Biochemist: The target is a ferredoxin from Lactobacillales, possibly just one domain of it. Its surface mixes cysteine-rich loops with greasy and charged side chains. How does a helical minibinder cover the greasy parts without stranding polar groups away from water?

The target sequence: MTLYAKVQQDACIACGLCQLAAPSLFSYDVNGIASYAPDHNTGSQPVADVAQVAFKLAYTRCPTHAIKRSNQPFPAPTPPRRPEL

The starting binder: SLAYLRRYDENVARLRGAGGSFEDRLRELERILAENGINVPMEISERRLRSMSAREIVREMRKEMKAVDAKSPKQEMIARIVFAAFLLVPLDQ

Structure prediction before any mutation:
């Protein structure tokens, strides 16, 4: 079964547990916020078969359930249409 | 890294076993930290937490985690996994 992943970063607490479980799947910014690394957190690339056990370990242990999964690619982000700065 | 994942799982079980009240879980959090040489004055009251949204609770626990005066990378990692375990156990049980 095809599985896609993305981190909802506003729910991430920067705990680093997903790196302990799946070091090849997650990268971290300067504040420790996780991203699904293979696709730069867009949710567009499936989790490789060889990585699915490690992904499940990270997914089930995320304390705020910030790691999301789907059988479909995640939608592309909508570009901003108004000044938000 | 497997040792830290096992420690996380043990802390989750321990916090679930502490009982349903916020005060019981907070005291257990403090006890786990103290057992590891980490003393953090927890200033968040039960009344304040009950008035907070889930997003606000995450923000406040992130602040408390950053305020930990960890003396080593080991203490910092332990604090992170203990706070993560606390958040996994529902606060409104």
């Amino acid at each position: 079964m095809t599985l896609y992943a993305k981190v909802q970063q506003d729910a991430c607490i920067a705990c680093g547990l997903c790196q302990l479980a799946a070091p090849s799947l997650f990268s971290y910014d300067v504040n420790g916020i996780a991203s699904y690394a293979p696709d730069h957190n867009t949710g567009s690339q499936p989790v490789a078969d060889v990585a699915q056990v490690a992904f499940k370990l990270a997914y089930t242990r995320c304390p705020t359930h910030a790691i999301k999964r789907s059988n479909q690619p995640f939608p592309a982000p909508t570009p901003p249409r108004r000044p938000e700065l | 890294s497997l040792a830290y994942l096992r420690r996380y799982d043990e802390n989750v079980a321990r916090l679930r076993g502490a009982g349903g009240s916020f005060e019981d879980r907070l005291r257990e959090l403090e006890r786990i930290l103290a057992e590891n040489g980490i003393n953090v004055p927890m200033e968040i009251s039960e009344r304040r937490l009950r008035s907070m949204s889930a997003r606000e609770i995450v923000r406040e626990m992130r602040k408390e985690m950053k305020a930990v005066d960890a003396k080593s990378p080991k203490q910092e990692m332990i604090a992170r996994i203990v706070f993560a375990a606390f958040l996994l156990v529902p606060l409104d049980q």

Structural biologist: Binder helices 4 and 5 cover the target's loops around I13, C15 and P63, while helix 1 meets target L17, L20 and R61. Every structure and change in binding here is predicted, not measured.

Biochemist: The first step is L88Q with P90Y, in helix 5. L88 rests on target P63, and P90 has no lasting contact. Harmful or helpful?

Structural biologist: Very helpful, the predictions say, so this becomes the working design. Q88 still meets P63 and Y90 stays off the target, while binder M61, M65 and M77 settle against target I13, C15 and L20, respectively. Removing a proline may steady the helix, but neither replacement is tested alone.

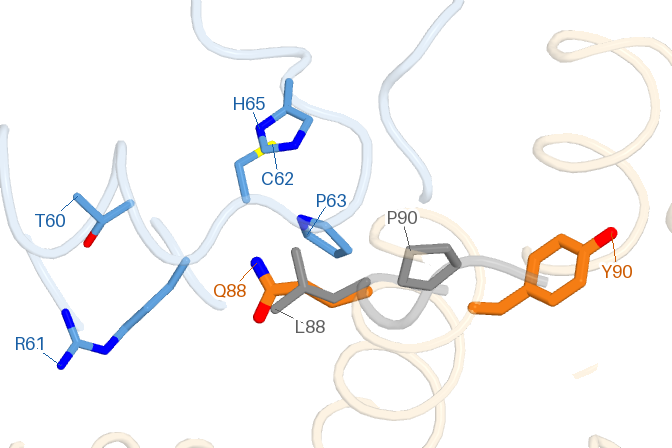
L88Q and P90Y near target R61, P63 and H65, with old side chains gray, new ones orange and target residues blue. The close-ups each come from a single predicted structure, whose polar contacts are dashed; the discussion ignores those that don't recur across predictions.

Biochemist: K66, in helix 4, grazes target N31, and Q88 lies on target P63. Does K66H with Q88M make a weaker binder?

Structural biologist: No, predicted binding is about unchanged, and the working design stays. M88 adds contact with target R61, but H66 makes no lasting contact and binder R62 loses target Q9 and I33. Gains and losses may cancel.

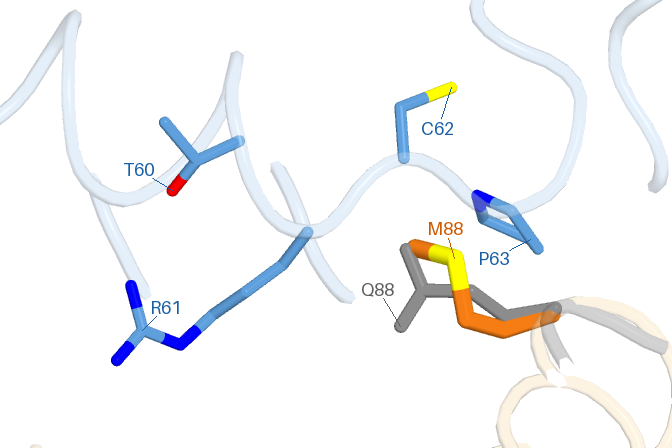
Q88M beside target T60, R61 and P63.

Biochemist: V58, in helix 4, sits against target A11 and I13, and A84, in helix 5, against target C15. What happens with V58I and A84E?

Structural biologist: Binding probably deteriorates sharply, and no reliable binding arrangement emerges. A buried glutamate would be costly, and isoleucine might crowd its neighbors, but either could be responsible.

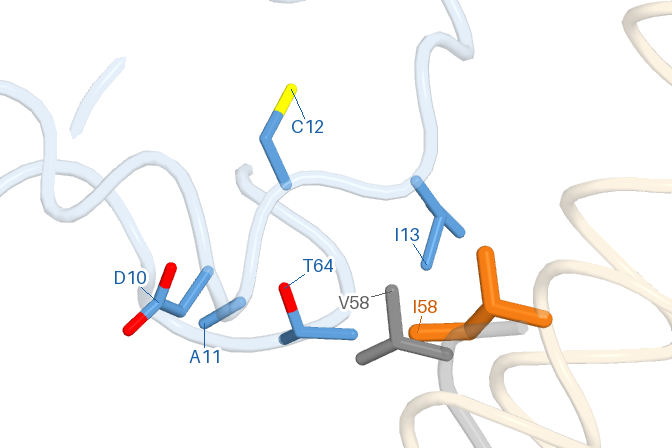
V58I beside target A11 and I13.

Biochemist: R62, in helix 4, hydrogen-bonds to the backbone of target Q9 and C12 and leans on I13 and I33. L91, in helix 5, touches target T64. Claim: R62E with L91F beats the working design. Agree or disagree?

Structural biologist: Disagree; it is predicted to bind far worse. F91 keeps T64, but E62 only brushes I13, and binder M61 and M65 lose their contacts. Glutamate cannot donate hydrogen bonds to backbone carbonyls as arginine can, which makes it the likelier cause.

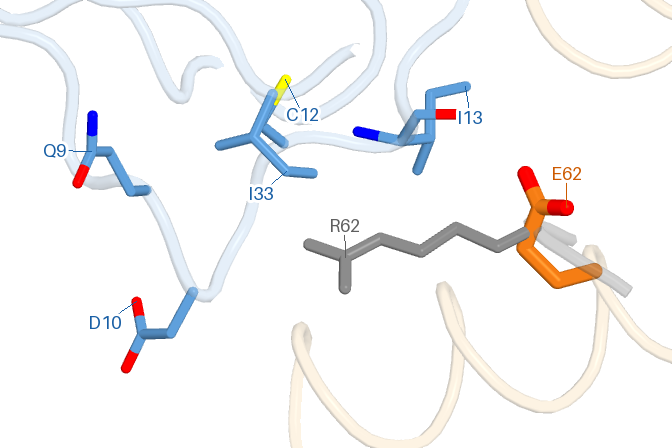
R62E near target Q9, C12, I13 and I33.

Biochemist: M65, in helix 4, covers target I13 and C15. R80, in helix 5, touches C15 and hydrogen-bonds to the target's A14 backbone. Are M65V and R80H harmful or helpful?

Structural biologist: Harmful, by prediction. H80 keeps those contacts and adds a hydrogen bond to the I13 backbone, but V65 falls away from the target. Valine may be too short, though contacts shift elsewhere along helix 4 too.

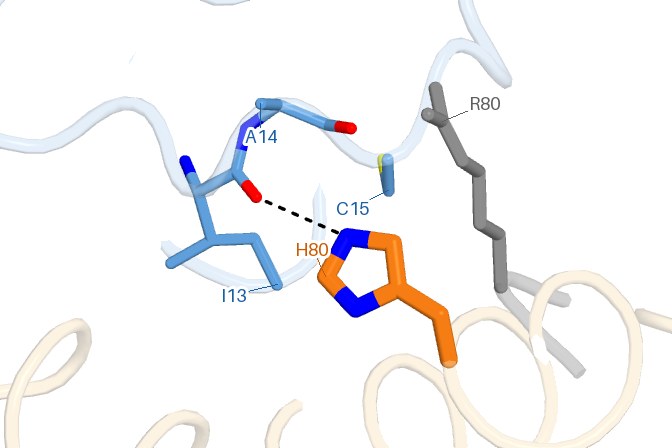
R80H beside target I13, A14 and C15.

Biochemist: Back to K66 and its glancing contact with target N31. Does K66Q alone weaken binding?

Structural biologist: Yes, the model has it weaker. Q66 has no stable partner, binder Y8 loses its hydrogen bond to target R61, and binder L91 leaves target T64. The local contacts don't explain this, especially since histidine here is tolerated alongside Q88M.

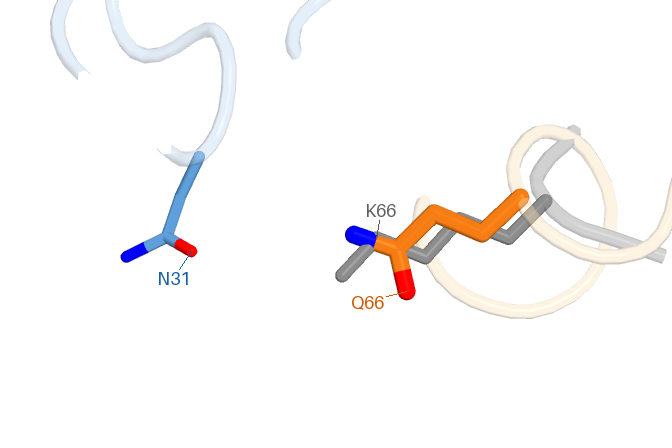
K66Q near target N31.

Biochemist: What happens when V58, against target A11 and I13, takes the replacement V58N?

Structural biologist: Predicted binding falls steeply. N58 keeps I13 but loses A11, and binder R62 gives up its backbone hydrogen bonds. A polar amide seems a poor fit for this greasy spot, and may unseat the arginine a helical turn away.

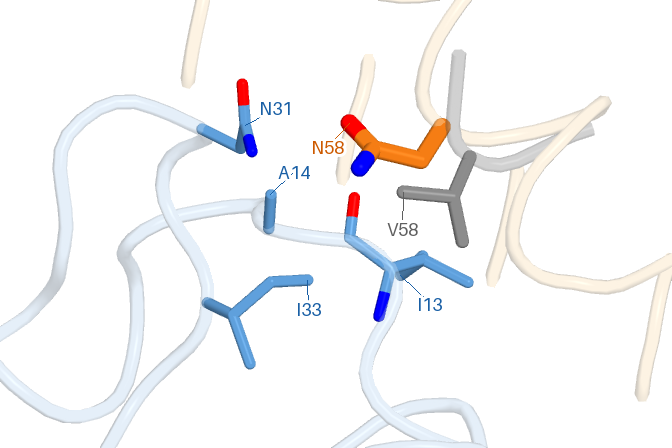
V58N near target I13, A14 and I33, with the old binder overlaid on the new pose.

Biochemist: R62 bonds to the backbone of target Q9 and C12, and R80 to that of A14. Claim: R62E with R80Y binds better. Agree?

Structural biologist: Disagree; it is expected to bind much worse. E62 again only skims I13, and Y80 holds nothing consistently. Binder Q88 finds the backbone of target T60 and C62, but that apparently cannot offset losing both arginines' hydrogen bonds.

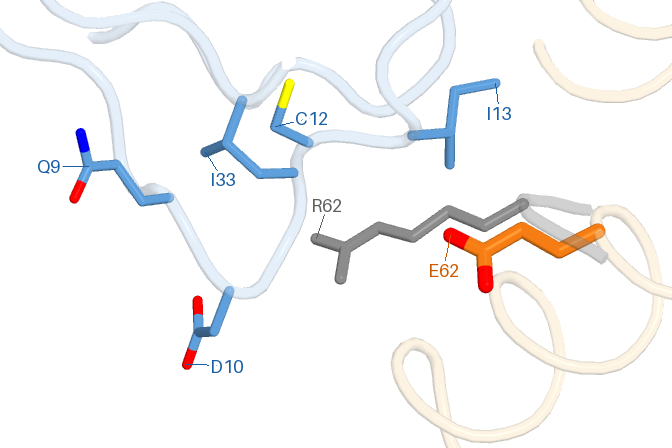
R62E near target Q9, C12 and I13.

Biochemist: L87, in helix 5, lies against target I13. Is L87I harmful or helpful?

Structural biologist: Harmful, according to the prediction. I87 touches target P63 instead of I13. The two side chains are equally large, so shape probably matters: isoleucine branches closer to the backbone and directs its bulk elsewhere.

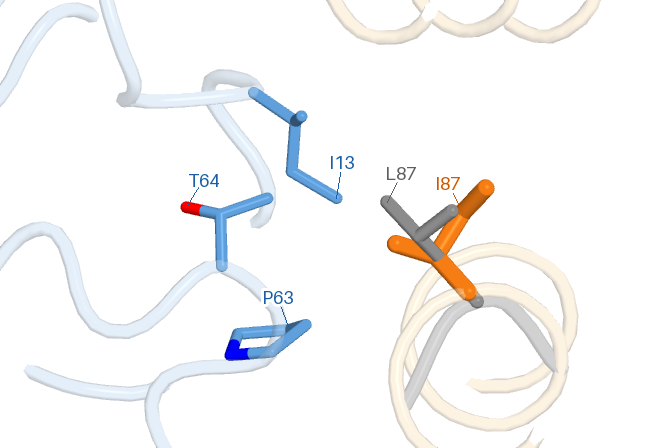
L87I among target I13, P63 and T64.

Biochemist: A54, in helix 4, has no regular contact with the target. Does A54F make a weaker binder?

Structural biologist: No, a stronger one in the model, and it becomes the working design. F54 reaches target A11 and T64, although binder R80 slips off target C15. The ring probably covers surface that alanine is too small to reach.

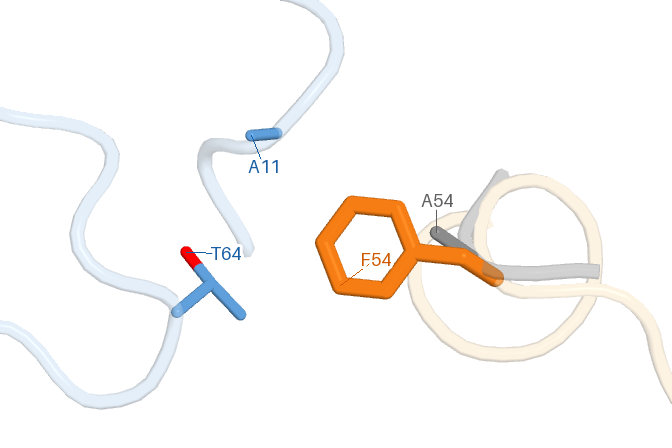
A54F beside target A11 and T64.

Biochemist: Now F54 spans target A11 and T64, while A84 touches target C15. What happens with F54W and A84V?

Structural biologist: Binding probably deteriorates a great deal. W54 keeps only A11. V84 touches target L17 and P63 as well as C15, yet binder V58 loses A11 and binder M61 loses I13. Extra bulk at either position may push the helices out of place.

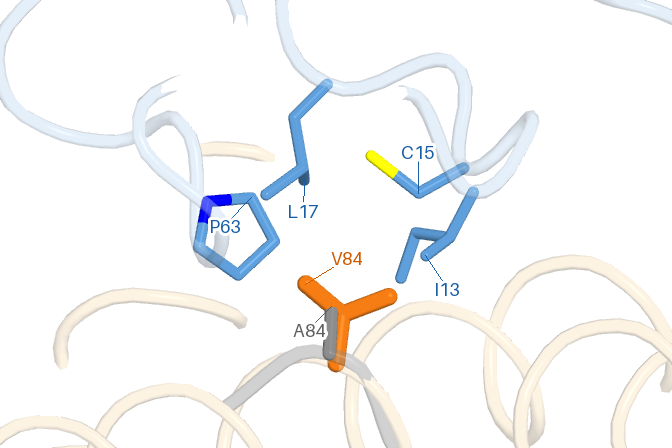
A84V among target C15, L17 and P63.

Biochemist: Y8, in helix 1, lies against target L17 and R61 and hydrogen-bonds to R61's backbone. Claim: Y8R is an improvement. Agree?

Structural biologist: Disagree; predicted binding is far worse, with no dependable placement on the target. The replacement presumably removes a useful ring while bringing positive charge up to the target's arginine.

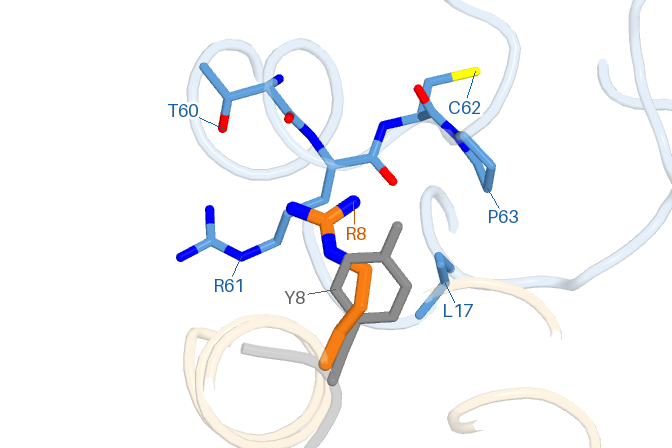
Y8R near target L17 and R61, with the variant overlaid on the earlier design's pose.

Biochemist: Y4, also in helix 1, touches target L20, and Y8 has those contacts with L17 and R61. Is Y4L with Y8H harmful or helpful?

Structural biologist: Helpful, the model suggests, and both enter the working design. L4 keeps L20, H8 keeps L17 and R61 without the hydrogen bond, and binder I81 gains L17. A smaller, largely neutral ring seems sufficient at position 8, though the credit cannot be divided.

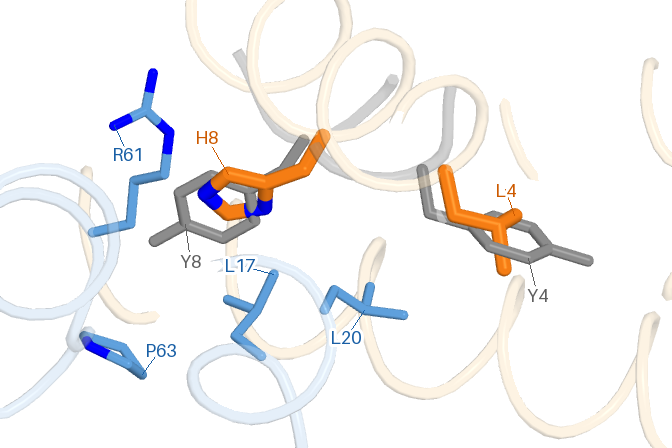
Y4L and Y8H beside target L17, L20 and R61.

Biochemist: F22, in helix 2, and F83, in helix 5, make no persistent contact with the target. Do F22A and F83L weaken binding?

Structural biologist: No, it is predicted to strengthen, and both are carried forward. Neither new residue engages the target, so contacts don't explain it. The binder's own packing may change.

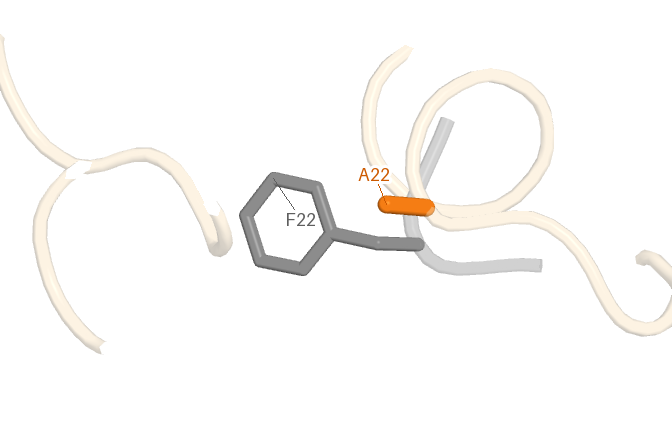
F22A, with no target residue close enough to draw.

Biochemist: D9, in helix 1, forms a salt bridge with target R61, and F54 covers target A11 and T64. What happens with D9A and F54S?

Structural biologist: Binding probably deteriorates. A9 hardly reaches R61 and S54 loses both contacts, although the backbone of binder L5 gains a hydrogen bond to R61. Losing the ring fits the A54F result, but the salt bridge's share is unknown.

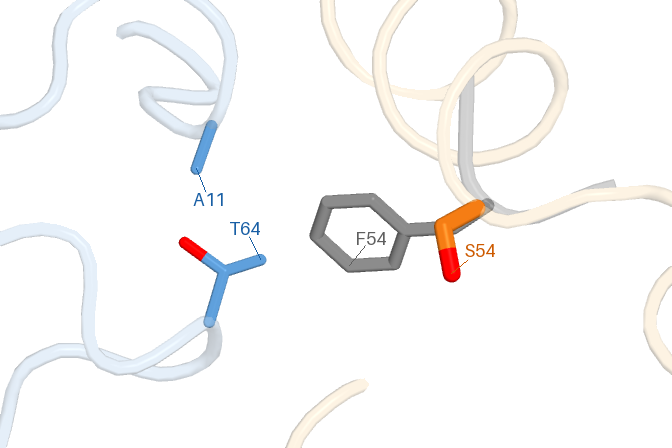
F54S near target A11 and T64.

Biochemist: L5, in helix 1, nestles against target A21, L57 and R61. R62 bonds to the backbone of target Q9 and C12. Claim: L5I with R62L binds better. Agree?

Structural biologist: Disagree; it is predicted to be far worse, with no credible docked structure. Leucine's side chain cannot make arginine's hydrogen bonds, which echoes the R62E variants, though L5I may contribute.

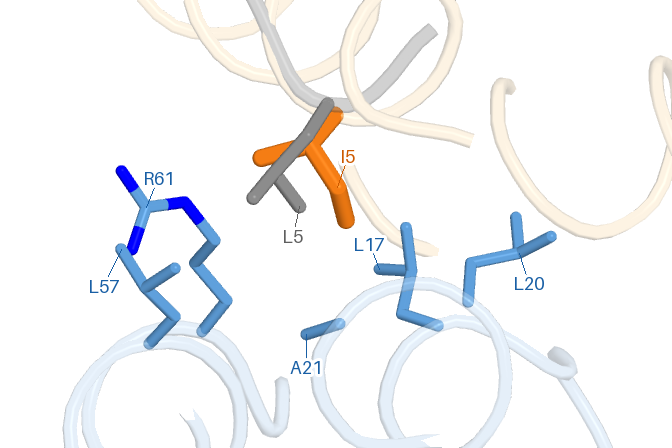
L5I among target A21, L57 and R61.

Biochemist: Which design is best overall?

Structural biologist: The one carrying Y4L, Y8H, F22A, A54F, F83L, L88Q and P90Y. It is predicted to bind far better than the start, with a confidently modelled interface.

Its sequence: SLALLRRHDENVARLRGAGGSAEDRLRELERILAENGINVPMEISERRLRSMSFREIVREMRKEMKAVDAKSPKQEMIARIVLAAFLQVYLDQ

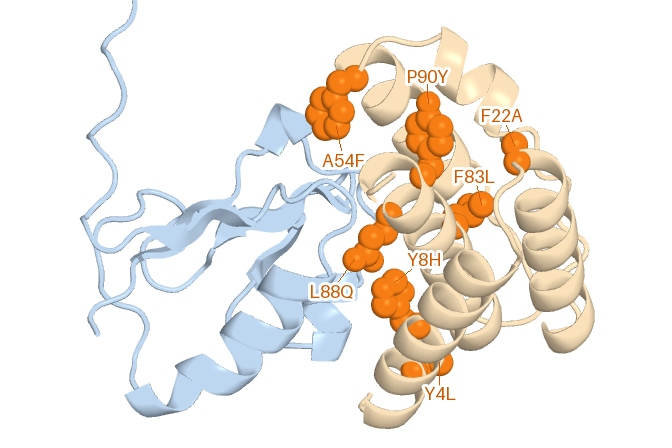
The final complex, with the target pale blue, the binder pale orange and side chains that differ from the start as orange spheres.

Biochemist: So what does this target want from a binder?

Structural biologist: The predictions favor well-fitted nonpolar side chains around the target's I13 and C15: binder V58, M61, M65, A84 and L87, with F54 reaching target A11 and T64. They favor arginine at binder position 62 for the loop backbone, although it is never replaced alone. Along helix 1, they favor leucines at 4 and 5 against target L20 and A21, a ring at 8 against L17 and R61, and perhaps D9 paired with R61. Binder M77, I81, Q88 and L91 complete the interface.

They disfavor asparagine at binder position 58, isoleucine at 87, arginine at 8 and, for unclear reasons, glutamine at 66. On evidence from paired replacements only, they also argue against enlarging A84 or shortening M65.